Interviewer: The target is ribosomal protein S18-alanine N-acetyltransferase from an unclassified Shewanella.

Target sequence: MTRQLTGLSLSDISAMASIAQQLDYPLSETSLQGCFGALYRVSGIRVVDELVGFCICQQIIDEVTLLDICVAPAYQGQGIGCQLLQDSQQAAKQANAVVIMLEVKASNLGAQRLYQKFGFEQTGKRPNYYQTPQGREDAILMDWRID

Starting minibinder: MSERDEEFRDRAVRRLLEAIERALGRPATEEEAADFARALMGMNRTPANPEAIREALRELAERHGLPRDAF

Co-folded model of the target and the binder:
């Protein structure tokens, strides 16, 4: 199946919200609509015409924040998250950024290993930042410095 | 509105303000922080014209001592 990486538009909001809902970690369409304003880059991967993953970045001056990266459950484990992350790194370089920053739950070791594989390093944490059913959980801060 | 929605917005605003403060070389005043946060939140409510919003951010940057091309 051919995978195509593209920039996304407002017409993709419903598909993006559906992917987040499938992950049981929803984002409202209102929040997603805001990601198509200035300072944002939104990309996704389609299989045929179906959106199967997306990435949302915010760039302010020369600093990028990776705000969200989501892959539909049926397509996980197939390198789509890797491809989205690599695209984000290339886009940040092309936009003259000096860093990509992100925040990830301390318990999400899989995502942390993915980010480490792509050159991100832990720079700190925000104690008790995330609310979970088990209580509050730290956010791990990770940066990728662009040489 | 979900907890993820709140976390997402708080992160976007915080990262904006952190970047502004690094560019200023000092903490933002309450007025400066409110100005930039309102500009970002306006974009989230009515993102129909990104270039007009970017120009507003550039004007705000100049007003608070940042170069226009920061945005």
């Amino acid at each position: 199946m051919t995978r195509q990486l593209t920039g996304l538009s407002l017409s993709d909001i419903s598909a993006m919200a559906s992917i987040a809902q499938q992950l049981d970690y929803p984002l409202s369409e209102t929040s997603l609509q805001g990601c198509f304003g200035a300072l944002y880059r939104v990309s996704g991967i389609r299989v045929v015409d179906e959106l199967v993953g997306f990435c949302i970045c915010q760039q302010i001056i020369d600093e990028v924040t990776l705000l969200d990266i989501c892959v539909a459950p049926a397509y996980q484990g197939q390198g789509i998250g890797c491809q989205l992350l690599q695209d984000s790194q290339q886009a940040a370089k092309q936009a003259n950024a000096v860093v990509i920053m992100l925040e990830v739950k301390a318990s999400n070791l899989g995502a942390q290993r993915l980010y480490q594989k792509f050159g991100f390093e832990q720079t700190g944490k925000r104690p008790n930042y995330y609310q979970t059913p088990q209580g509050r959980e730290d956010a791990i801060l990770m940066d990728w410095r662009i040489d | 509105m979900s907890e993820r929605d709140e976390e997402f917005r708080d992160r976007a605003v915080r990262r904006l303000l952190e970047a502004i403060e690094r560019a200023l070389g000092r903490p933002a005043t309450e007025e400066e922080a409110a100005d930039f946060a309102r500009a970002l939140m306006g974009m989230n409510r009515t993102p129909a014209n990104p270039e007009a919003i970017r120009e507003a951010l550039r004007e705000l940057a100049e007003r608070h001592g940042l170069p226009r091309d920061a945005f």

Designer: All structures and outcomes here are computed predictions, not laboratory measurements.

Interviewer: What happens with binder mutations Arg14 to Gln and Pro47 to Thr?

Designer: They come out behind in the prediction, so the starting design remains the incumbent. Arg14, in helix 1, had a salt bridge to target Glu103 and a hydrogen bond to target Tyr129. Pro47, in helix 3, touched target Gln33. The variant cannot be placed reliably, leaving the cause open.

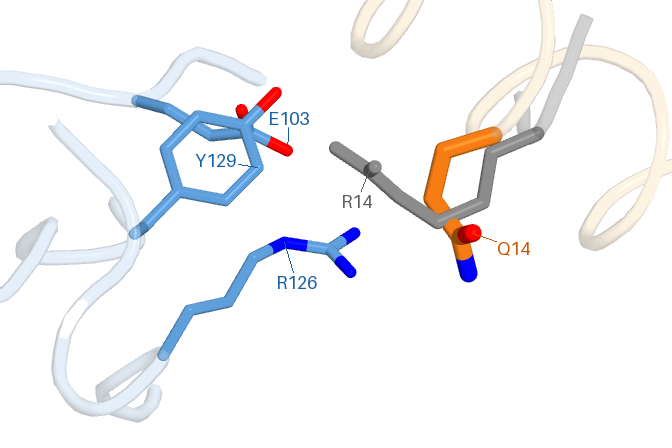
Arg14 to Gln, with the old side chain gray, the new one orange, and target Glu103, Arg126 and Tyr129 blue. Here and below, any dashes link polar atoms that lie close in one sampled model; a bond that most other predictions lack is treated as absent in the text.

Interviewer: And Ala12 to His, Arg14 to Tyr and Arg15 to Gln?

Designer: That round falls far behind. Ala12's backbone hydrogen-bonded to target Gln58, while both arginines paired with target Glu103. Removing both charges may hurt, but the new arrangement is uncertain.

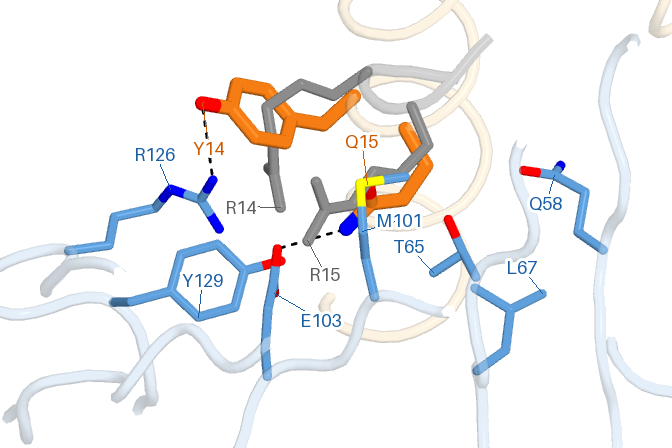
Arg15 to Gln and Arg14 to Tyr, near target Thr65, Glu103 and Arg126.

Interviewer: What about Asp5 to Glu with Phe8 to His?

Designer: Far behind again, with no dependable placement. Early in helix 1, Asp5 hydrogen-bonded to target Ser28 and Ser31, and Phe8 nestled among target Leu27, Cys35, Ile56 and Leu67. Polar histidine probably suits that greasy patch poorly, though the longer acid could also contribute.

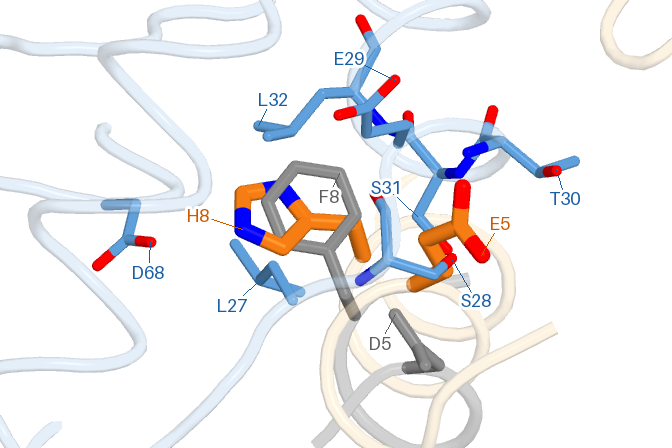
Phe8 to His and Asp5 to Glu, overlaid on the earlier pose beside target Leu27, Ser28 and Ser31.

Interviewer: How do Arg4 to Asp and Glu7 to Thr fare?

Designer: The prediction puts them far behind. Arg4 lay along target Tyr25, Pro26 and Leu27 and paired with target Asp68; Glu7 hydrogen-bonded to that tyrosine. Reversing the charge could create repulsion, although the variant's contacts are unclear.

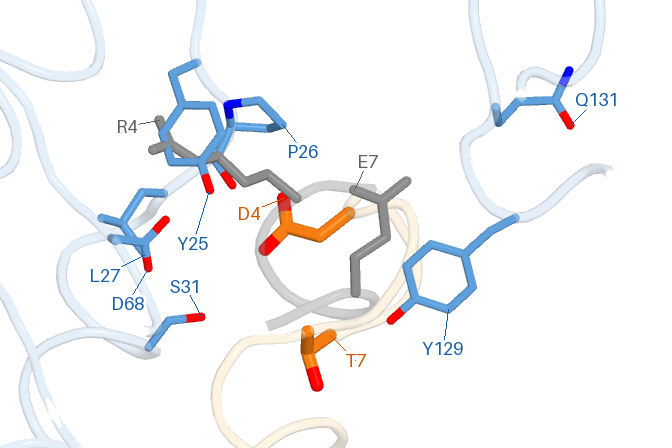
Arg4 to Asp and Glu7 to Thr, with target Tyr25, Leu27 and Asp68.

Interviewer: Next come Arg11 to Gln, Ala12 to Gln and Asn44 to Gly.

Designer: These come out ahead and make the new incumbent. Gln11 gives up arginine's hydrogen bond to the target Leu67 backbone but rests against target Thr65, Leu67 and Glu103. Gln12 reaches target Leu67 and hydrogen-bonds to target Tyr40, while loop residue Gly44 loses contact with target Gly34. Neutral amides may suit this partly polar surface, but no mutation earns the credit alone.

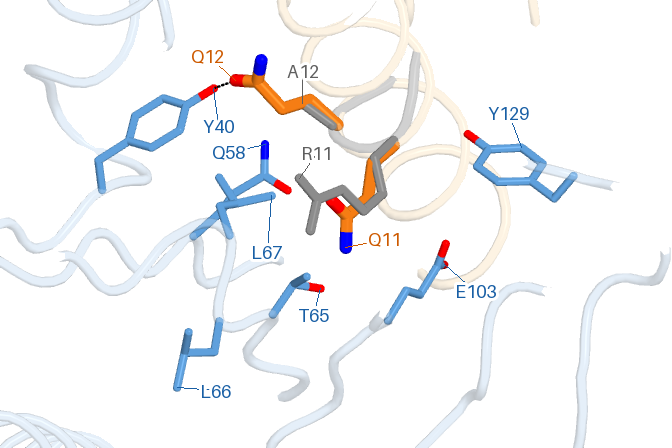
Arg11 to Gln and Ala12 to Gln, with target Tyr40, Thr65 and Leu67.

Interviewer: What of Phe8 to Val, Glu18 to Asp and Ala19 to His?

Designer: They come out behind. The binder shifts, and Val8 keeps only target Leu27 from the ring's partners. Asp18 loses a marginal contact with target Arg126. His19 gains hydrogen bonds to target Glu63 and the Ile60 backbone, apparently too little to compensate.

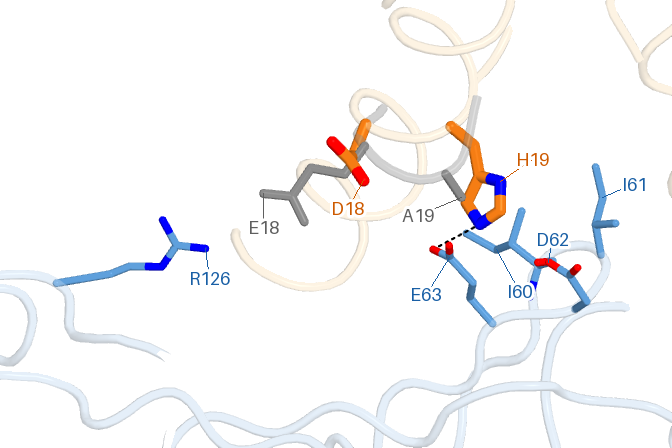
Ala19 to His and Glu18 to Asp, with target Ile60, Glu63 and Arg126.

Interviewer: And Glu3 to Arg, Phe8 to Asn and Ala19 to Arg?

Designer: This variant lands far behind, without a trustworthy pose. Glu3 had touched target Gln131, and Ala19 target Ile60. I suspect small, polar Asn8 in the hydrophobic patch, but the round doesn't isolate it.

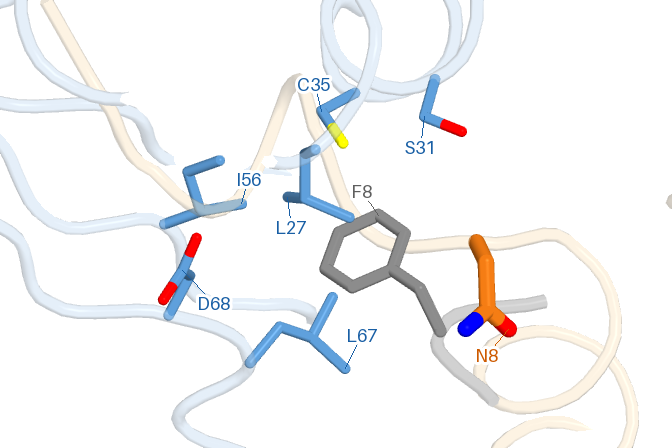
Phe8 to Asn, overlaid on the earlier pose among target Leu27, Cys35 and Leu67.

Interviewer: How about Arg14 to Leu, Leu16 to Ile and Arg22 to Trp?

Designer: Also far behind. The arginines had salt bridges to target Glu103 and Glu63 respectively, and Leu16 leaned on target Ile60. Lost charge pairing or isoleucine's weaker preference for helices might matter; the modelled complex is too uncertain to say.

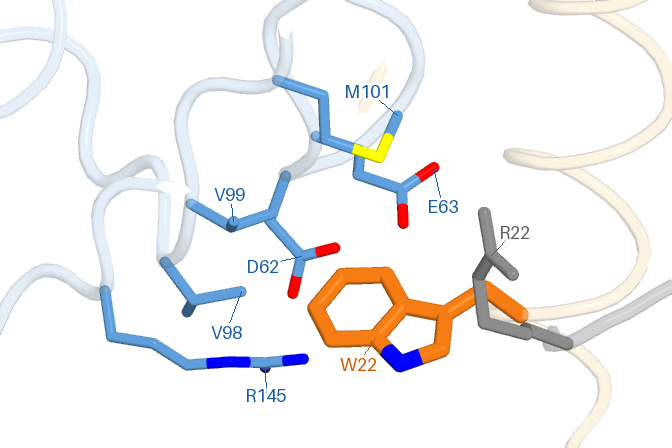
Arg22 to Trp, near target Asp62, Glu63 and Met101.

Interviewer: What do Ala19 to Arg and Pro50 to Lys bring?

Designer: The pair comes out ahead in the prediction, and both are kept. Arg19 retains alanine's contact with target Ile60, adds target Ile61, and forms salt bridges with target Asp62 and Glu63. A long, positive side chain seems well matched to that acidic turn. Lys50, in helix 3, may help too, settling against target Gly37 and Ala38, which proline only grazed.

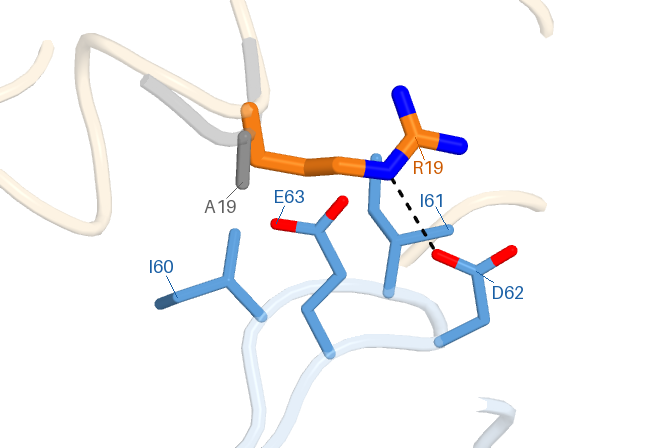
Ala19 to Arg, with target Ile60, Ile61, Asp62 and Glu63.

Interviewer: Then Gln11 to Met and Gly44 to Asn?

Designer: They fall behind the incumbent. Met11 touches the same target residues as glutamine, and Asn44 gains target Gly34 and a hydrogen bond to target Tyr40. Binder Glu7 stops resting on target Tyr25, but the contacts don't clearly explain the result.

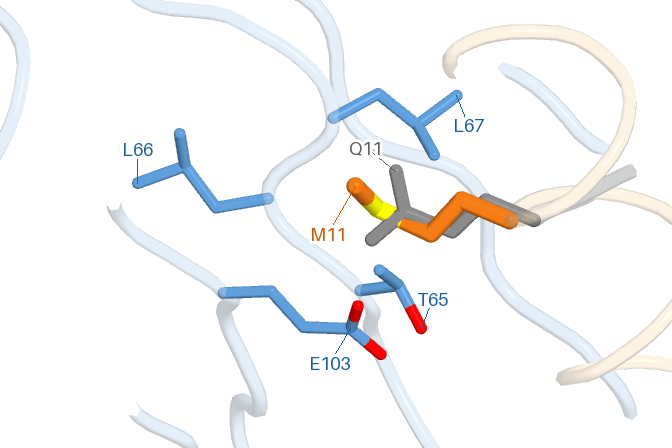
Gln11 to Met, with target Thr65, Leu67 and Glu103.

Interviewer: Where do Phe8 to Leu and Arg19 to Ala land?

Designer: Far behind. Leu8 stays in the hydrophobic patch but misses target Ser31 and Ile56, and Ala19 forfeits the salt bridges to target Asp62 and Glu63. Poorer filling and lost charge pairing could both contribute.

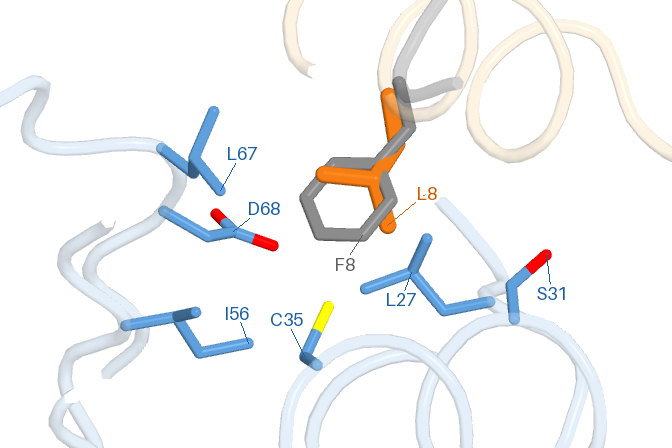
Phe8 to Leu, among target Leu27, Ser31, Cys35, Ile56 and Leu67.

Interviewer: What about Glu7 to Leu, Ile20 to Val and Met43 to Leu?

Designer: That combination trails far behind and has no reliable placement. Glu7 hydrogen-bonded to target Tyr25 and lay against target Tyr129 and Tyr130. Neither Ile20 nor Met43 touched the target consistently, so effects on the binder's own fold are also possible.

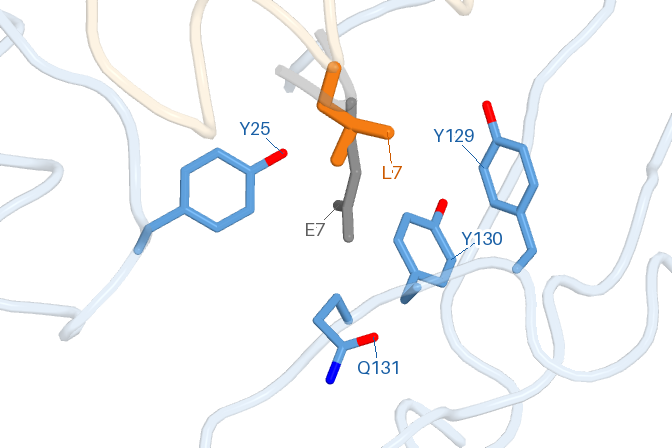
Glu7 to Leu, with target Tyr25, Tyr129 and Tyr130.

Interviewer: And Arg45 to Leu with Ile53 to His?

Designer: They come out behind by a wide margin. Loop residue 45 moves from skimming target Gln33, Phe36 and Gly37 to touching target Leu39 and Gln59. In helix 3, His53 loses isoleucine's contact with target Ala38, and Lys50 lets go too, suggesting this edge is dislodged.

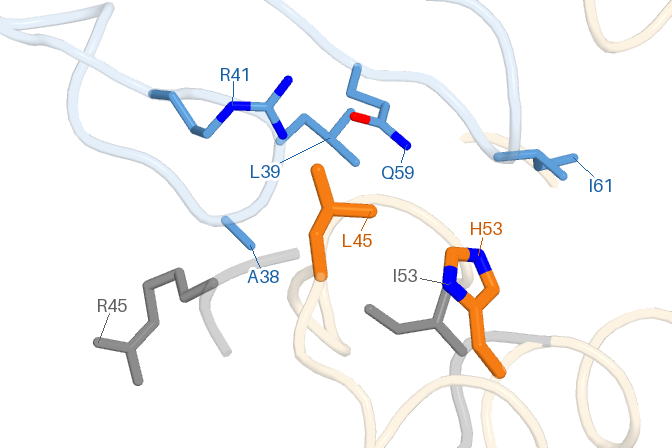
Arg45 to Leu and Ile53 to His, with the old binder overlaid on the new pose near target Ala38, Leu39 and Gln59.

Interviewer: How do Arg4 to Lys, Gln12 to Leu and Arg54 to Gln do?

Designer: The prediction leaves them far behind. Lys4 preserves the salt bridge to target Asp68, and binder position 54 stays peripheral. Leu12 loses the hydrogen bonds to target Tyr40 and Gln58, and the binder shifts, so glutamine may help position helix 1.

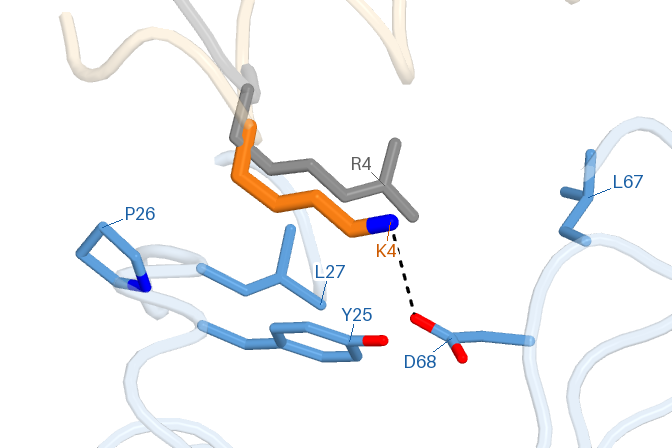
Arg4 to Lys, with target Tyr25, Pro26, Leu27 and Asp68.

Interviewer: Next are Gln12 to Glu, Leu16 to Phe and Arg45 to Glu.

Designer: These drop far behind. Glu12 still hydrogen-bonds to target Tyr40 but leaves target Gln58 and Leu67; a charge may be unwelcome beside that leucine. Phe16 still meets target Ile60, and Glu45 only brushes the target, though neither can be ruled out.

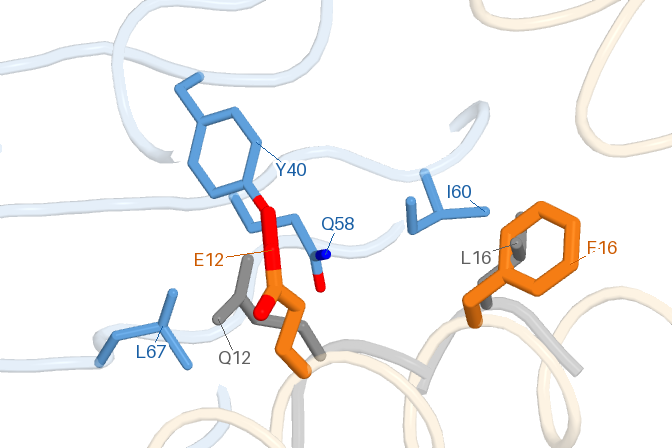
Gln12 to Glu and Leu16 to Phe, with target Tyr40, Gln58, Ile60 and Leu67.

Interviewer: What about Glu7 to Leu, Arg14 to Ser and His64 to Tyr?

Designer: This set comes out ahead and becomes the incumbent. Leu7 loses the hydrogen bond to target Tyr25 but stays against target Tyr129 and Tyr130, whose rings plausibly suit a nonpolar neighbour. Ser14 gives up the bridge to target Glu103, yet removes a positive charge beside target Arg126, perhaps easing repulsion. Tyr64 makes no lasting target contact, and binder Arg15 gains a hydrogen bond to target Thr65. Leu7 also appeared in a losing round, so its accompanying mutations matter.

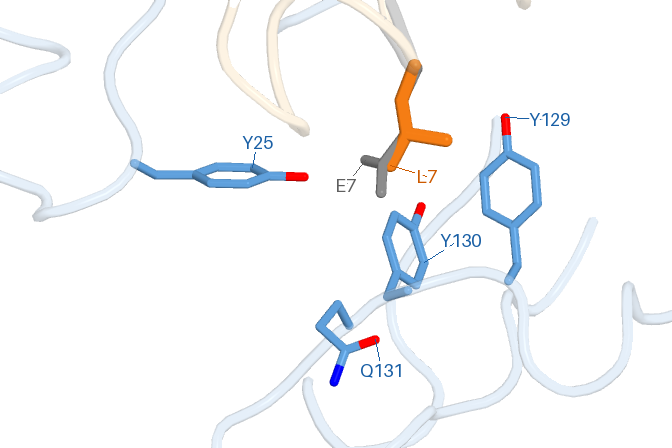
Glu7 to Leu, beside target Tyr25, Tyr129, Tyr130 and Gln131.

Interviewer: And Met41 to Ala with Ala48 to Leu?

Designer: Far behind, with no convincing pose. Neither Met41 in helix 2 nor Ala48 in helix 3 steadily touched the target, so contacts offer no explanation.

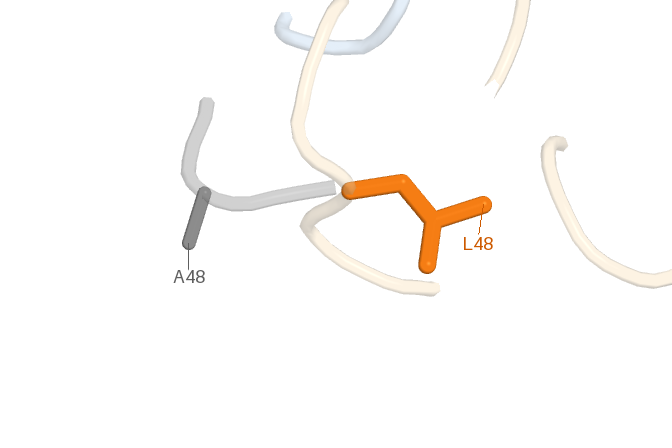
Ala48 to Leu, overlaid on the earlier pose, with no target residue close enough to draw.

Interviewer: What happens with Met43 to Leu, Thr46 to Ser and Pro47 to Thr?

Designer: They also come out far behind. Pro47 sat against target Leu10 and Phe36, while the two loop residues had little or no target contact. Proline's rigid ring may shape the start of helix 3, but the variant's placement is uncertain.

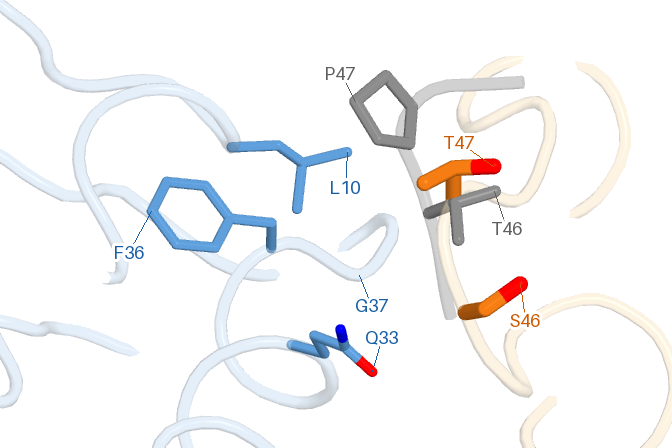
Pro47 to Thr and Thr46 to Ser, with target Leu10, Gln33 and Phe36.

Interviewer: And Leu16 to Ala, alongside Thr46 to Ser and Pro47 to Thr?

Designer: The prediction puts that far behind. Ala16 still touches target Ile60, but Ser46 disengages and Thr47 merely grazes target Leu10. Binder Gln11 also loses target Thr65 and Leu67. Every round with Thr47 falls behind, though it never appears alone.

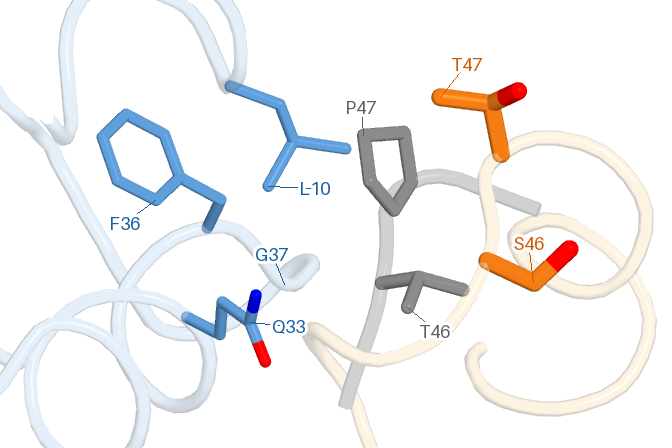
Pro47 to Thr and Thr46 to Ser, near target Leu10, Phe36 and Gly37.

Interviewer: Which design is best overall?

Designer: The incumbent, far ahead of the start in the prediction and with a confidently modelled interface. It carries Glu7 to Leu, Arg11 to Gln, Ala12 to Gln, Arg14 to Ser, Ala19 to Arg, Asn44 to Gly, Pro50 to Lys and His64 to Tyr.

Final sequence: MSERDELFRDQQVSRLLERIERALGRPATEEEAADFARALMGMGRTPANKEAIREALRELAERYGLPRDAF

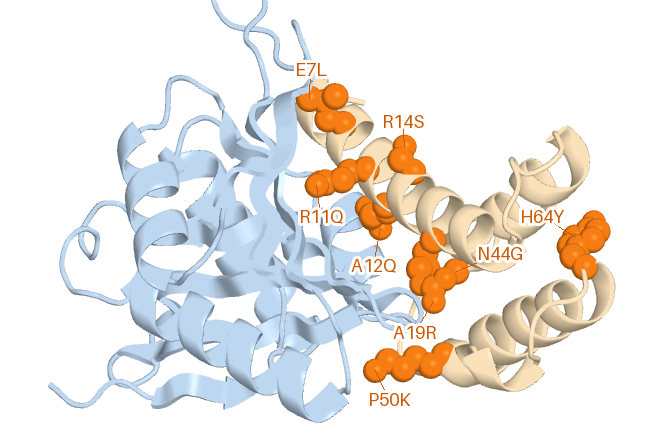
The final complex, with the target pale blue, the binder pale orange and changed side chains as orange spheres.

Interviewer: What does this target want from a binder?

Designer: Mutations come in groups, so these preferences are inferred. The predictions favor an interface carried by helix 1, with aromatic Phe8 against target Leu27, Cys35 and Leu67. They favor neutral glutamines at binder positions 11 and 12, the latter hydrogen-bonding to target Tyr40, and accommodate Leu7 beside target Tyr129 and Tyr130 and Leu16 on target Ile60.

Around that core, they favor binder arginines at 4, 15 and 19, facing target Asp68, Glu103 and the Asp62–Glu63 pair respectively, with Asp5 hydrogen-bonding to target Ser28 and Ser31. Binder position 14 can be small and neutral. In helix 3, they favor Pro47 against target Leu10 and Phe36, with Lys50 and Ile53 at target Ala38.

They disfavor designs that shrink Phe8 or make it polar, put acids at binder positions 4 or 12, or replace Pro47 with threonine. Even residues without target contacts, such as Met41 and Ala48, call for care.